Target, a nitroreductase family deazaflavin-dependent oxidoreductase from Candidatus Binatus sp.: MASKSFKRLRRVGDRQTLRLTHYGRKTGRPYDVTIWYLVDDDRLYLVSANAARNWVRNVKVRPAISLRVGDEVFDGNVRAITDAQEREKVNRLVERKYWFVIPILRLGRLLRLGRFFASIGIIRDNSIAFEVILADD

Starting binder, a nanobody (VHH): QLQLVESGGGLVQAGGSLRLSCTASGSTHIMGWFRQGPGKEREFVASISRSGSIKYYVDSVKGRFTISRDNAKNTLYLQMNSLKSEDTAVYYCAAQGINDEEVFPHWGKGTRVTVSS

Computed backbone of the complex, before any changes:
Amino acid sequence: MASKSFKRLRRVGDRQTLRLTHYGRKTGRPYDVTIWYLVDDDRLYLVSANAARNWVRNVKVRPAISLRVGDEVFDGNVRAITDAQEREKVNRLVERKYWFVIPILRLGRLLRLGRFFASIGIIRDNSIAFEVILADD
Amino acid sequence: QLQLVESGGGLVQAGGSLRLSCTASGSTHIMGWFRQGPGKEREFVASISRSGSIKYYVDSVKGRFTISRDNAKNTLYLQMNSLKSEDTAVYYCAAQGINDEEVFPHWGKGTRVTVSS
Repeated sequence: MASKSFKRLRRVGDRQTLRLTHYGRKTGRPYDVTIWYLVDDDRLYLVSANAARNWVRNVKVRPAISLRVGDEVFDGNVRAITDAQEREKVNRLVERKYWFVIPILRLGRLLRLGRFFASIGIIRDNSIAFEVILADD
Repeated sequence: QLQLVESGGGLVQAGGSLRLSCTASGSTHIMGWFRQGPGKEREFVASISRSGSIKYYVDSVKGRFTISRDNAKNTLYLQMNSLKSEDTAVYYCAAQGINDEEVFPHWGKGTRVTVSS
């Protein structure tokens, strides 16, 4: 049976991005960032093409987070996805939802704009993914 | 234009307690407390998520201060126990309104807390 939190998330509908509240690893002070996310079954994933981003560093230390999807707010905790098979599943979900990014990156490599497209951080070797375990409503 | 009004400040002896309140004029997401001591920059004290399930405190107040909220009353609280002279400051309420993208764009005018030795 899906949790009350996941039923509320489904009611919002699928969006391209969400707002993540993450907490500074030194002070605990909250910050917001707009990021990509994926929903599959009753599981929620956050992804970054760049593991060096501040929100990634922060959630590794302070996994308690809040999410705003549309008008709805959710609390939860992240866990890093380290299993190769689980990571491959998440990678396929990213390609499905954000399919339009791959042609842009291939065109950039063909035209030798690699530095420019790498600066937007869409696809890189050091990408990372987390699952969000939503707190029950 | 979300408005925040703090109350509960005052003079208290070291070791004593105070409870600060902050009433918001409307619904909020993240709320928090900051403070500014004499001659110092404003510093983060504590924050609380809308549900109340995620709370963070600066190290100097952990175990002594408790942040809480009552969403039915649009009110944020800070219970301050075991007060020390270094807790002397103006305490500011800060909040994120439901339509805000920034975490703390709205601020109260502050309430003064003085801890005597």

The site lies mostly on strands, where the target offers Tyr23, Pro30, Ala64 and Val73 for packing, alongside charged Arg19, Arg29, Asp32, Arg68 and Asp75. Numbering is sequential along each chain and follows no antibody scheme.

All structures and binding outcomes are computed by a model that rates each variant's interface, and none is measured. Every change is made in the binder, on the best design so far, called the reference.

## Design 1

Q: Ile30 contacts target Thr21 and Pro30, Ser47 meets Pro30, and Ile98 grazes Arg68. What does p.Ile30Thr/p.Ser47Trp/p.Ile98Glu do?

A: It brings a large predicted loss. The model cannot place the binder confidently, so contacts offer no explanation.

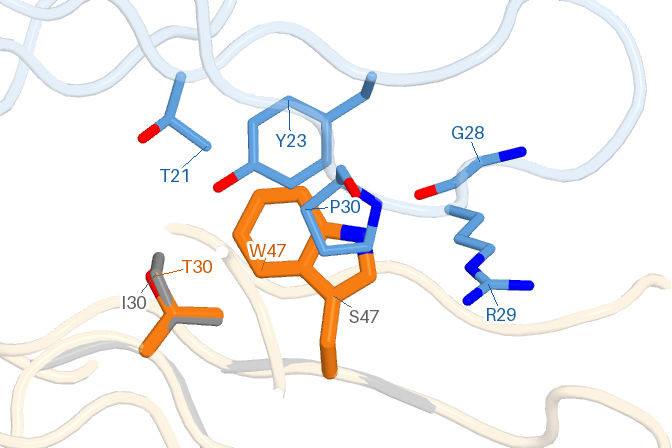
Changes p.Ile30Thr/p.Ser47Trp overlaid on the reference pose, with old side chains gray, new ones orange, and target residues, including Thr21 and Pro30, blue. Dashes in these pictures mark polar contacts in a single prediction; the discussion ignores those that don't recur across predictions.

## Design 2

Q: Ser49 skims target Ser66 and Asp75; Ile54 nestles among Tyr23, Ala64, Ile65 and Asp75; Tyr56 lies against Tyr23, Gly28 and Arg62. How does p.Ser49Leu/p.Ile54Phe/p.Tyr56Asn fare?

A: The predicted loss is large. No reliable pose emerges, leaving crowding by leucine or phenylalanine only a guess.

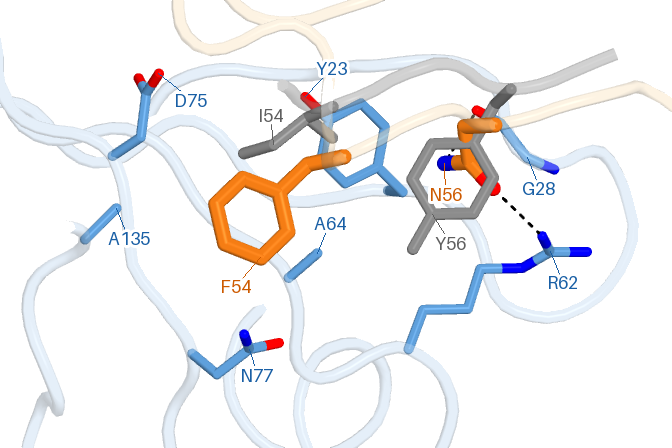
Changes p.Ile54Phe/p.Tyr56Asn near target Tyr23, Arg62 and Ala64.

## Design 3

Q: His29 touches target Arg68 and Val73, Gln96 hydrogen-bonds to Asp32, and Glu102 has no steady partner. What follows p.His29Phe/p.Gln96Lys/p.Glu102Asp?

A: A predicted gain makes this the reference. Phe29 rests on target Ser66 and Val73, Asp102 grazes Asp32, and Lys96 forms a salt bridge with Asp32. Binder Glu101 gains a bridge to target Arg19. These charge pairs may outweigh repulsion between Lys96 and Arg19, though no change is isolated.

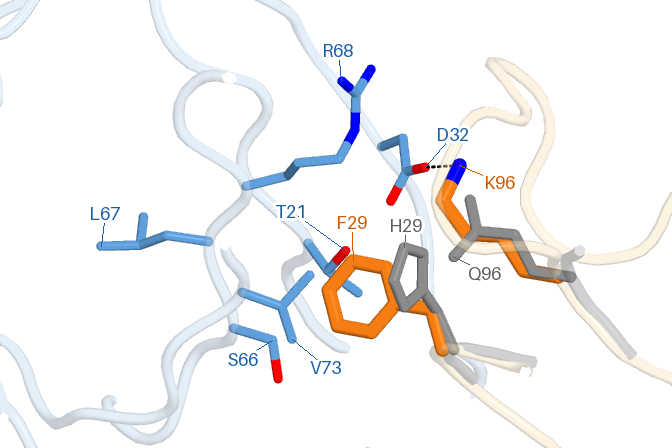
Changes p.His29Phe/p.Gln96Lys near target Asp32, Ser66 and Val73.

## Design 4

Q: Ile30 meets target Pro30, and Ile54 occupies the patch around Tyr23 and Ala64. What about p.Ile30Asp/p.Ile54Leu?

A: A large loss is predicted, with no dependable placement. Putting a charge against nonpolar proline may contribute.

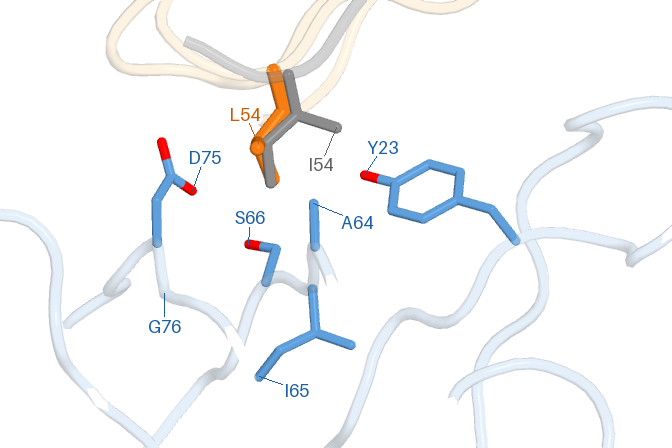
Change p.Ile54Leu near target Tyr23, Ala64 and Ile65.

## Design 5

Q: Ser47 touches target Pro30, while Ser53 hydrogen-bonds to Asp75. What comes of p.Ser47Asp/p.Ser53Gly?

A: The pair gives a large predicted loss. Asp47 only brushes target Tyr23, Gly28 and Pro30, and Gly53 loses the bond to Asp75. Both an unpaired charge and a missing hydroxyl could be costly.

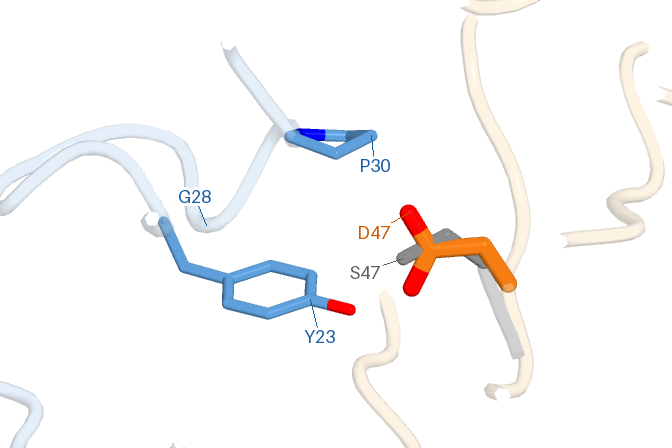
Change p.Ser47Asp near target Tyr23, Gly28 and Pro30.

## Design 6

Q: Ser51 hydrogen-bonds to target Asp75, and Phe104 leans on Pro30. How does p.Ser51Val/p.Phe104Val compare?

A: It suffers a large predicted loss, and its pose is uncertain. Valine supplies neither a hydroxyl nor an aromatic ring, and either absence may matter.

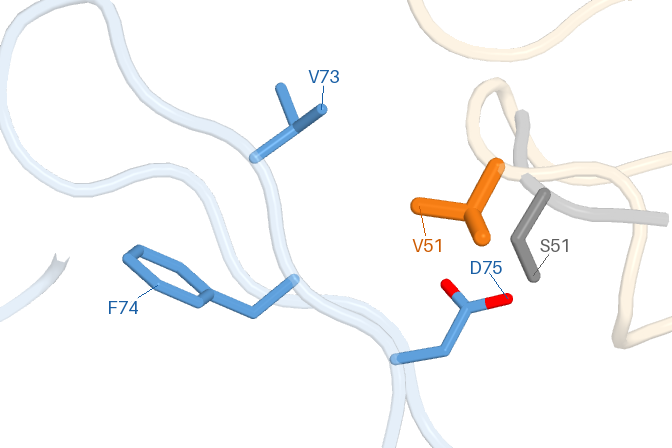
Change p.Ser51Val near target Val73, Phe74 and Asp75.

## Design 7

Q: Lys96 pairs with target Asp32, Ile98 has a backbone hydrogen bond with Arg68, and Glu101 bridges Arg19 and Arg68. What does p.Lys96Phe/p.Ile98Phe/p.Glu101Asp do?

A: The model predicts a large loss and settles on no trustworthy pose. Removing the lysine's salt bridge is one possible cause.

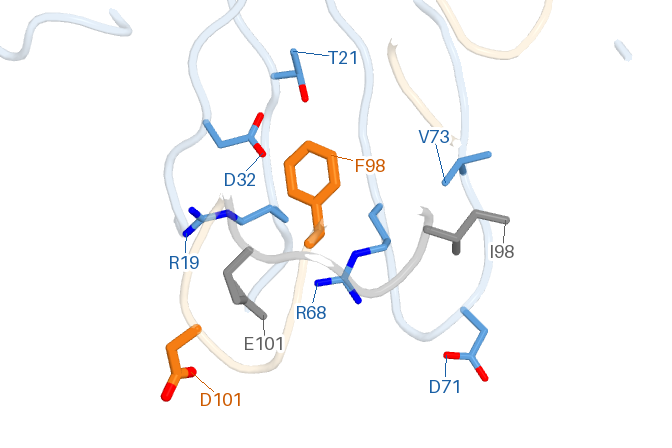
Changes p.Ile98Phe/p.Glu101Asp overlaid on the reference pose near target Arg19 and Arg68.

## Design 8

Q: Glu101 pairs with target Arg19 and Arg68, and Val103 covers Pro30, Tyr31 and Asp32. What follows p.Glu101Asp/p.Val103Gly?

A: This is a predicted gain, and both changes carry forward. Asp101 keeps the bridge to target Arg19, while Gly103 hydrogen-bonds to Pro30, backbone to backbone. Shedding a side chain may let the main chains approach, offsetting contacts lost by binder Phe34, Phe44 and Ser47.

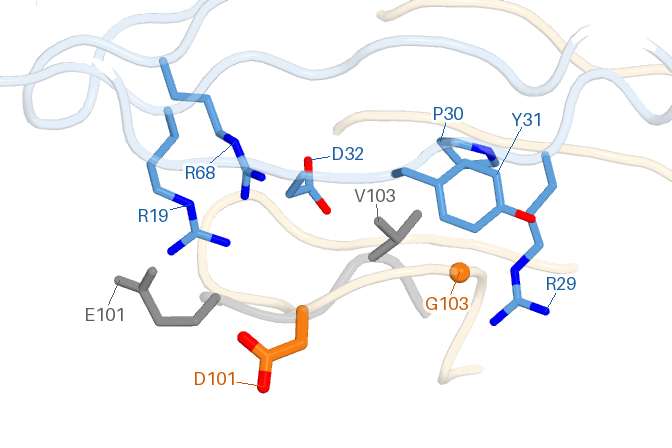
Changes p.Glu101Asp/p.Val103Gly near target Arg19, Pro30 and Asp32.

## Design 9

Q: Asp100 has a backbone bond with target Arg68, Asp101 bridges to Arg19, and Asp102 contacts Tyr31 and the backbone of Asp32. How does p.Asp100Thr/p.Asp101Phe/p.Asp102Asn fare?

A: A predicted loss results. Thr100 keeps its backbone bond and Asn102 bonds to target Asp32, but Phe101 merely lies against Arg19, Asp32 and Val33. Losing the salt bridge, along with binder Gly103's backbone bond, probably outweighs that packing.

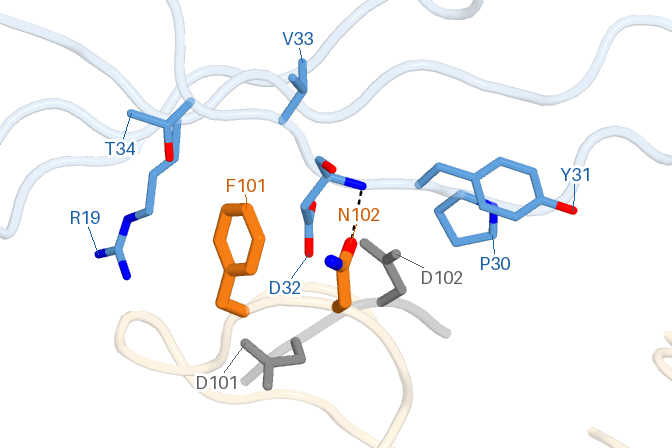
Changes p.Asp101Phe/p.Asp102Asn near target Arg19, Asp32 and Val33.

## Design 10

Q: Phe29 spans target Ser66, Arg68 and Val73, and Asp101 pairs with Arg19. What about p.Phe29His/p.Asp101Tyr?

A: Predicted binding is about level, so the reference stays. His29 reaches only target Val73, while Tyr101 rests on Arg19 and Asp32 and hydrogen-bonds to the latter's backbone. That bond may help compensate for the lost charge pair.

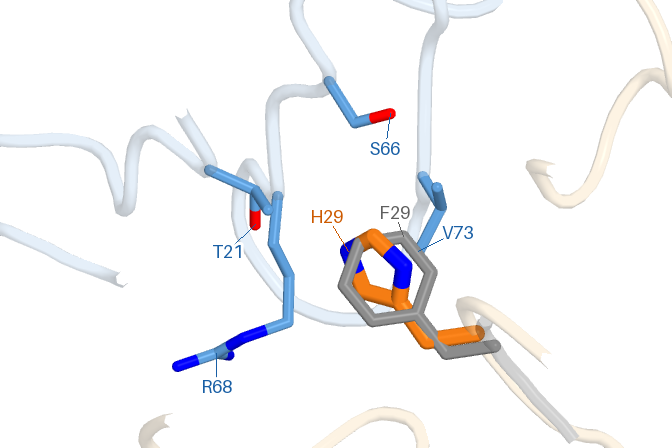
Change p.Phe29His near target Ser66, Arg68 and Val73.

## Design 11

Q: Ser51 bonds to target Asp75, Lys96 bridges to Asp32, and Asp102 contacts Tyr31 and Asp32. What comes of p.Ser51Thr/p.Lys96Trp/p.Asp102Val?

A: The outcome is a large predicted loss. Thr51 retains a bond to target Asp75 and Trp96 spreads across Pro30 and its neighbors, but Val102 disengages. Added bulk seemingly cannot replace the lost salt bridge and backbone bonds.

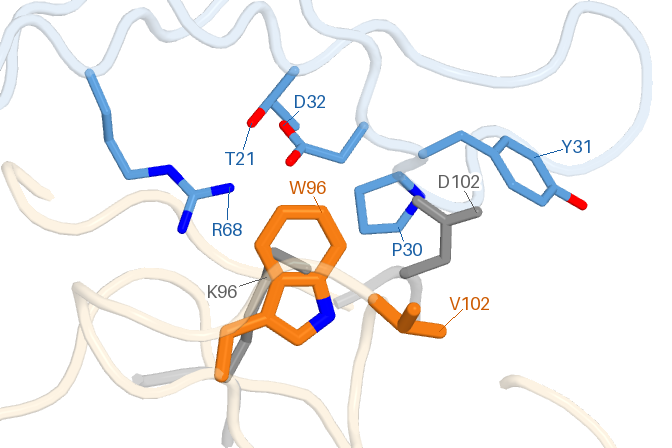
Changes p.Lys96Trp/p.Asp102Val near target Pro30, Tyr31 and Asp32.

## Design 12

Q: Phe29 contacts target Ser66, Arg68 and Val73; Ile54 meets Tyr23, Ala64, Ile65 and Asp75. How does p.Phe29Met/p.Ile54Leu compare?

A: It shows a predicted loss. Met29 misses target Arg68, Leu54 misses Asp75, and binder Ser53 loses its bond to Asp75. Both replacements are hydrophobic, which suggests that shape also matters.

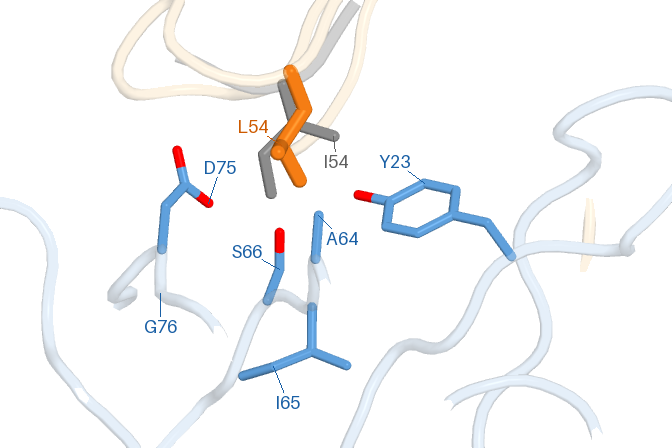
Change p.Ile54Leu near target Tyr23, Ala64 and Asp75.

## Design 13

Q: Gly103 bonds to the backbone of target Pro30, and Pro105 has no steady contact. What does p.Gly103Asp/p.Pro105Arg do?

A: It yields a predicted gain and becomes the reference. Asp103 trades the backbone bond for a salt bridge with target Arg29, which binder Phe34 and Phe44 now touch again. Arg105 finds no lasting target partner. The bridge is a plausible reason, but the changes are not tested separately.

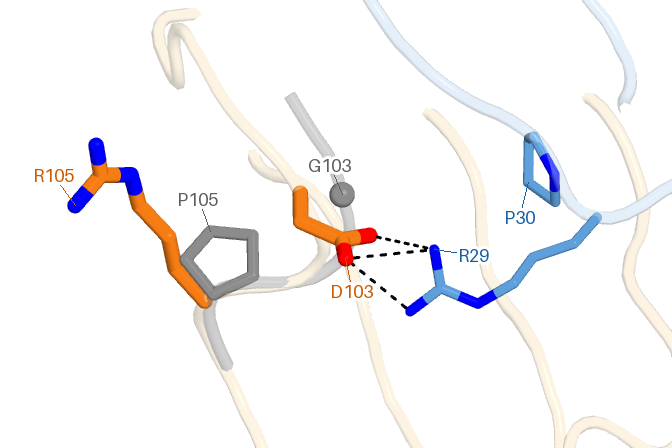
Changes p.Gly103Asp/p.Pro105Arg near target Arg29 and Pro30, with the old binder overlaid on the new pose.

## Design 14

Q: Ser49 lightly brushes target Tyr23, Ser66 and Asp75, and Phe104 sits on Pro30. What follows p.Ser49Gly/p.Phe104Val?

A: A large predicted loss follows, without a convincing pose. Design 6 shares the valine, hinting that the ring at binder position 104 matters, though neither design isolates it.

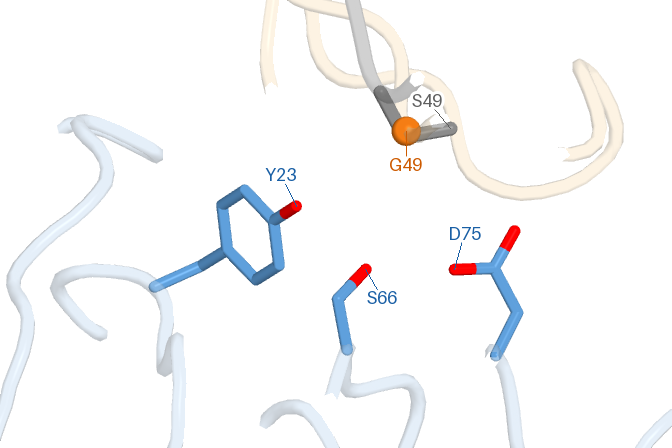
Change p.Ser49Gly near target Tyr23, Ser66 and Asp75.

## Design 15

Q: Phe29 covers target Ser66, Arg68 and Val73, and Arg50 also touches Val73. How does p.Phe29His/p.Arg50His fare?

A: The predicted loss is large. Both histidines contact target Val73, but Arg19 loses its bonds to binder Ile98, Asn99 and Asp101. His29 is tolerated in design 10, so His50 or the combination may be responsible.

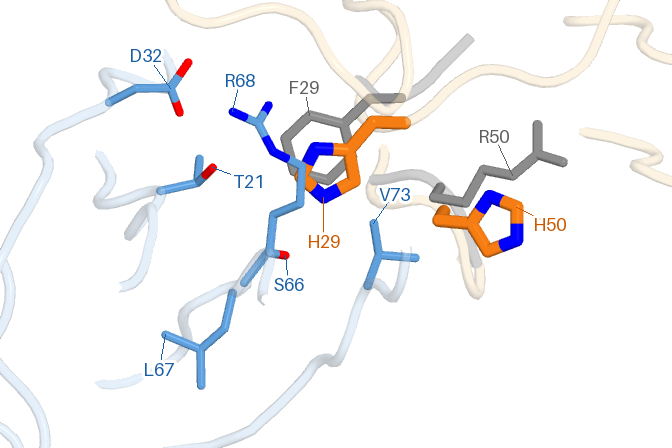
Changes p.Phe29His/p.Arg50His near target Ser66, Arg68 and Val73.

## Design 16

Q: Ile54 and Tyr56 both touch target Tyr23, also reaching Ala64 and Arg62 respectively. What about p.Ile54Arg/p.Tyr56Asp?

A: A large loss is predicted, and the binder's placement is unresolved. Charges may suit this packing patch poorly, despite target Asp75 and Arg62 nearby.

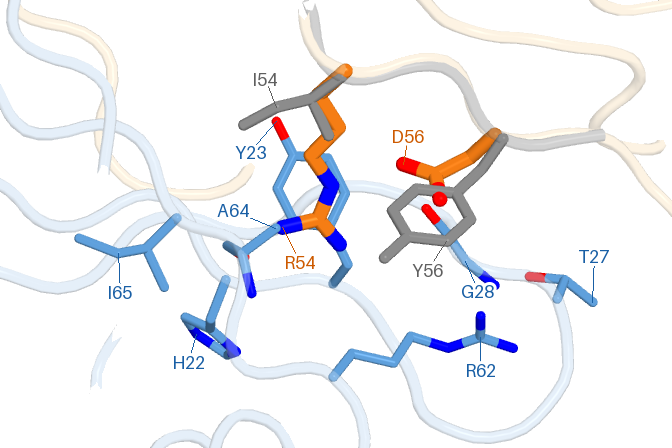
Changes p.Ile54Arg/p.Tyr56Asp overlaid on the reference pose near target Tyr23, Arg62 and Ala64.

## What the predictions favor

Design 13 is best overall, a large predicted gain over the start. It carries p.His29Phe/p.Gln96Lys/p.Glu101Asp/p.Glu102Asp/p.Val103Asp/p.Pro105Arg.

Final binder: QLQLVESGGGLVQAGGSLRLSCTASGSTFIMGWFRQGPGKEREFVASISRSGSIKYYVDSVKGRFTISRDNAKNTLYLQMNSLKSEDTAVYYCAAKGINDDDDFRHWGKGTRVTVSS

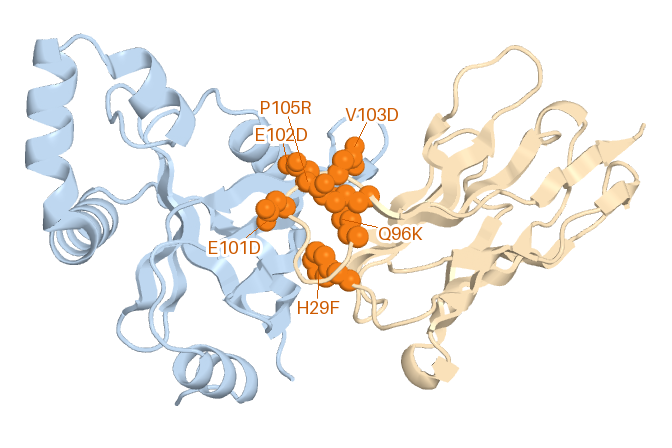
The final complex, with the target pale blue, the binder pale orange, and side chains that differ from the start as orange spheres.

The predictions favor matched charges: binder Lys96 opposite target Asp32, Asp101 opposite Arg19, and Asp103 opposite Arg29. Binder residues 98 to 100 add backbone hydrogen bonds with target Arg19 and Arg68, and the small hydroxyl side chains of Ser51 and Ser53 serve target Asp75.

They also favor aromatic and branched nonpolar packing: binder Phe29 on target Val73, Ile54 and Tyr56 around Tyr23, and Ile30, Phe44 and Phe104 around Pro30.

Although every change comes in combination, the predictions argue against charges at binder positions 30, 47, 54 and 56, aromatics at 96, a smaller side chain at 104, and removing the hydroxyls at 51 and 53.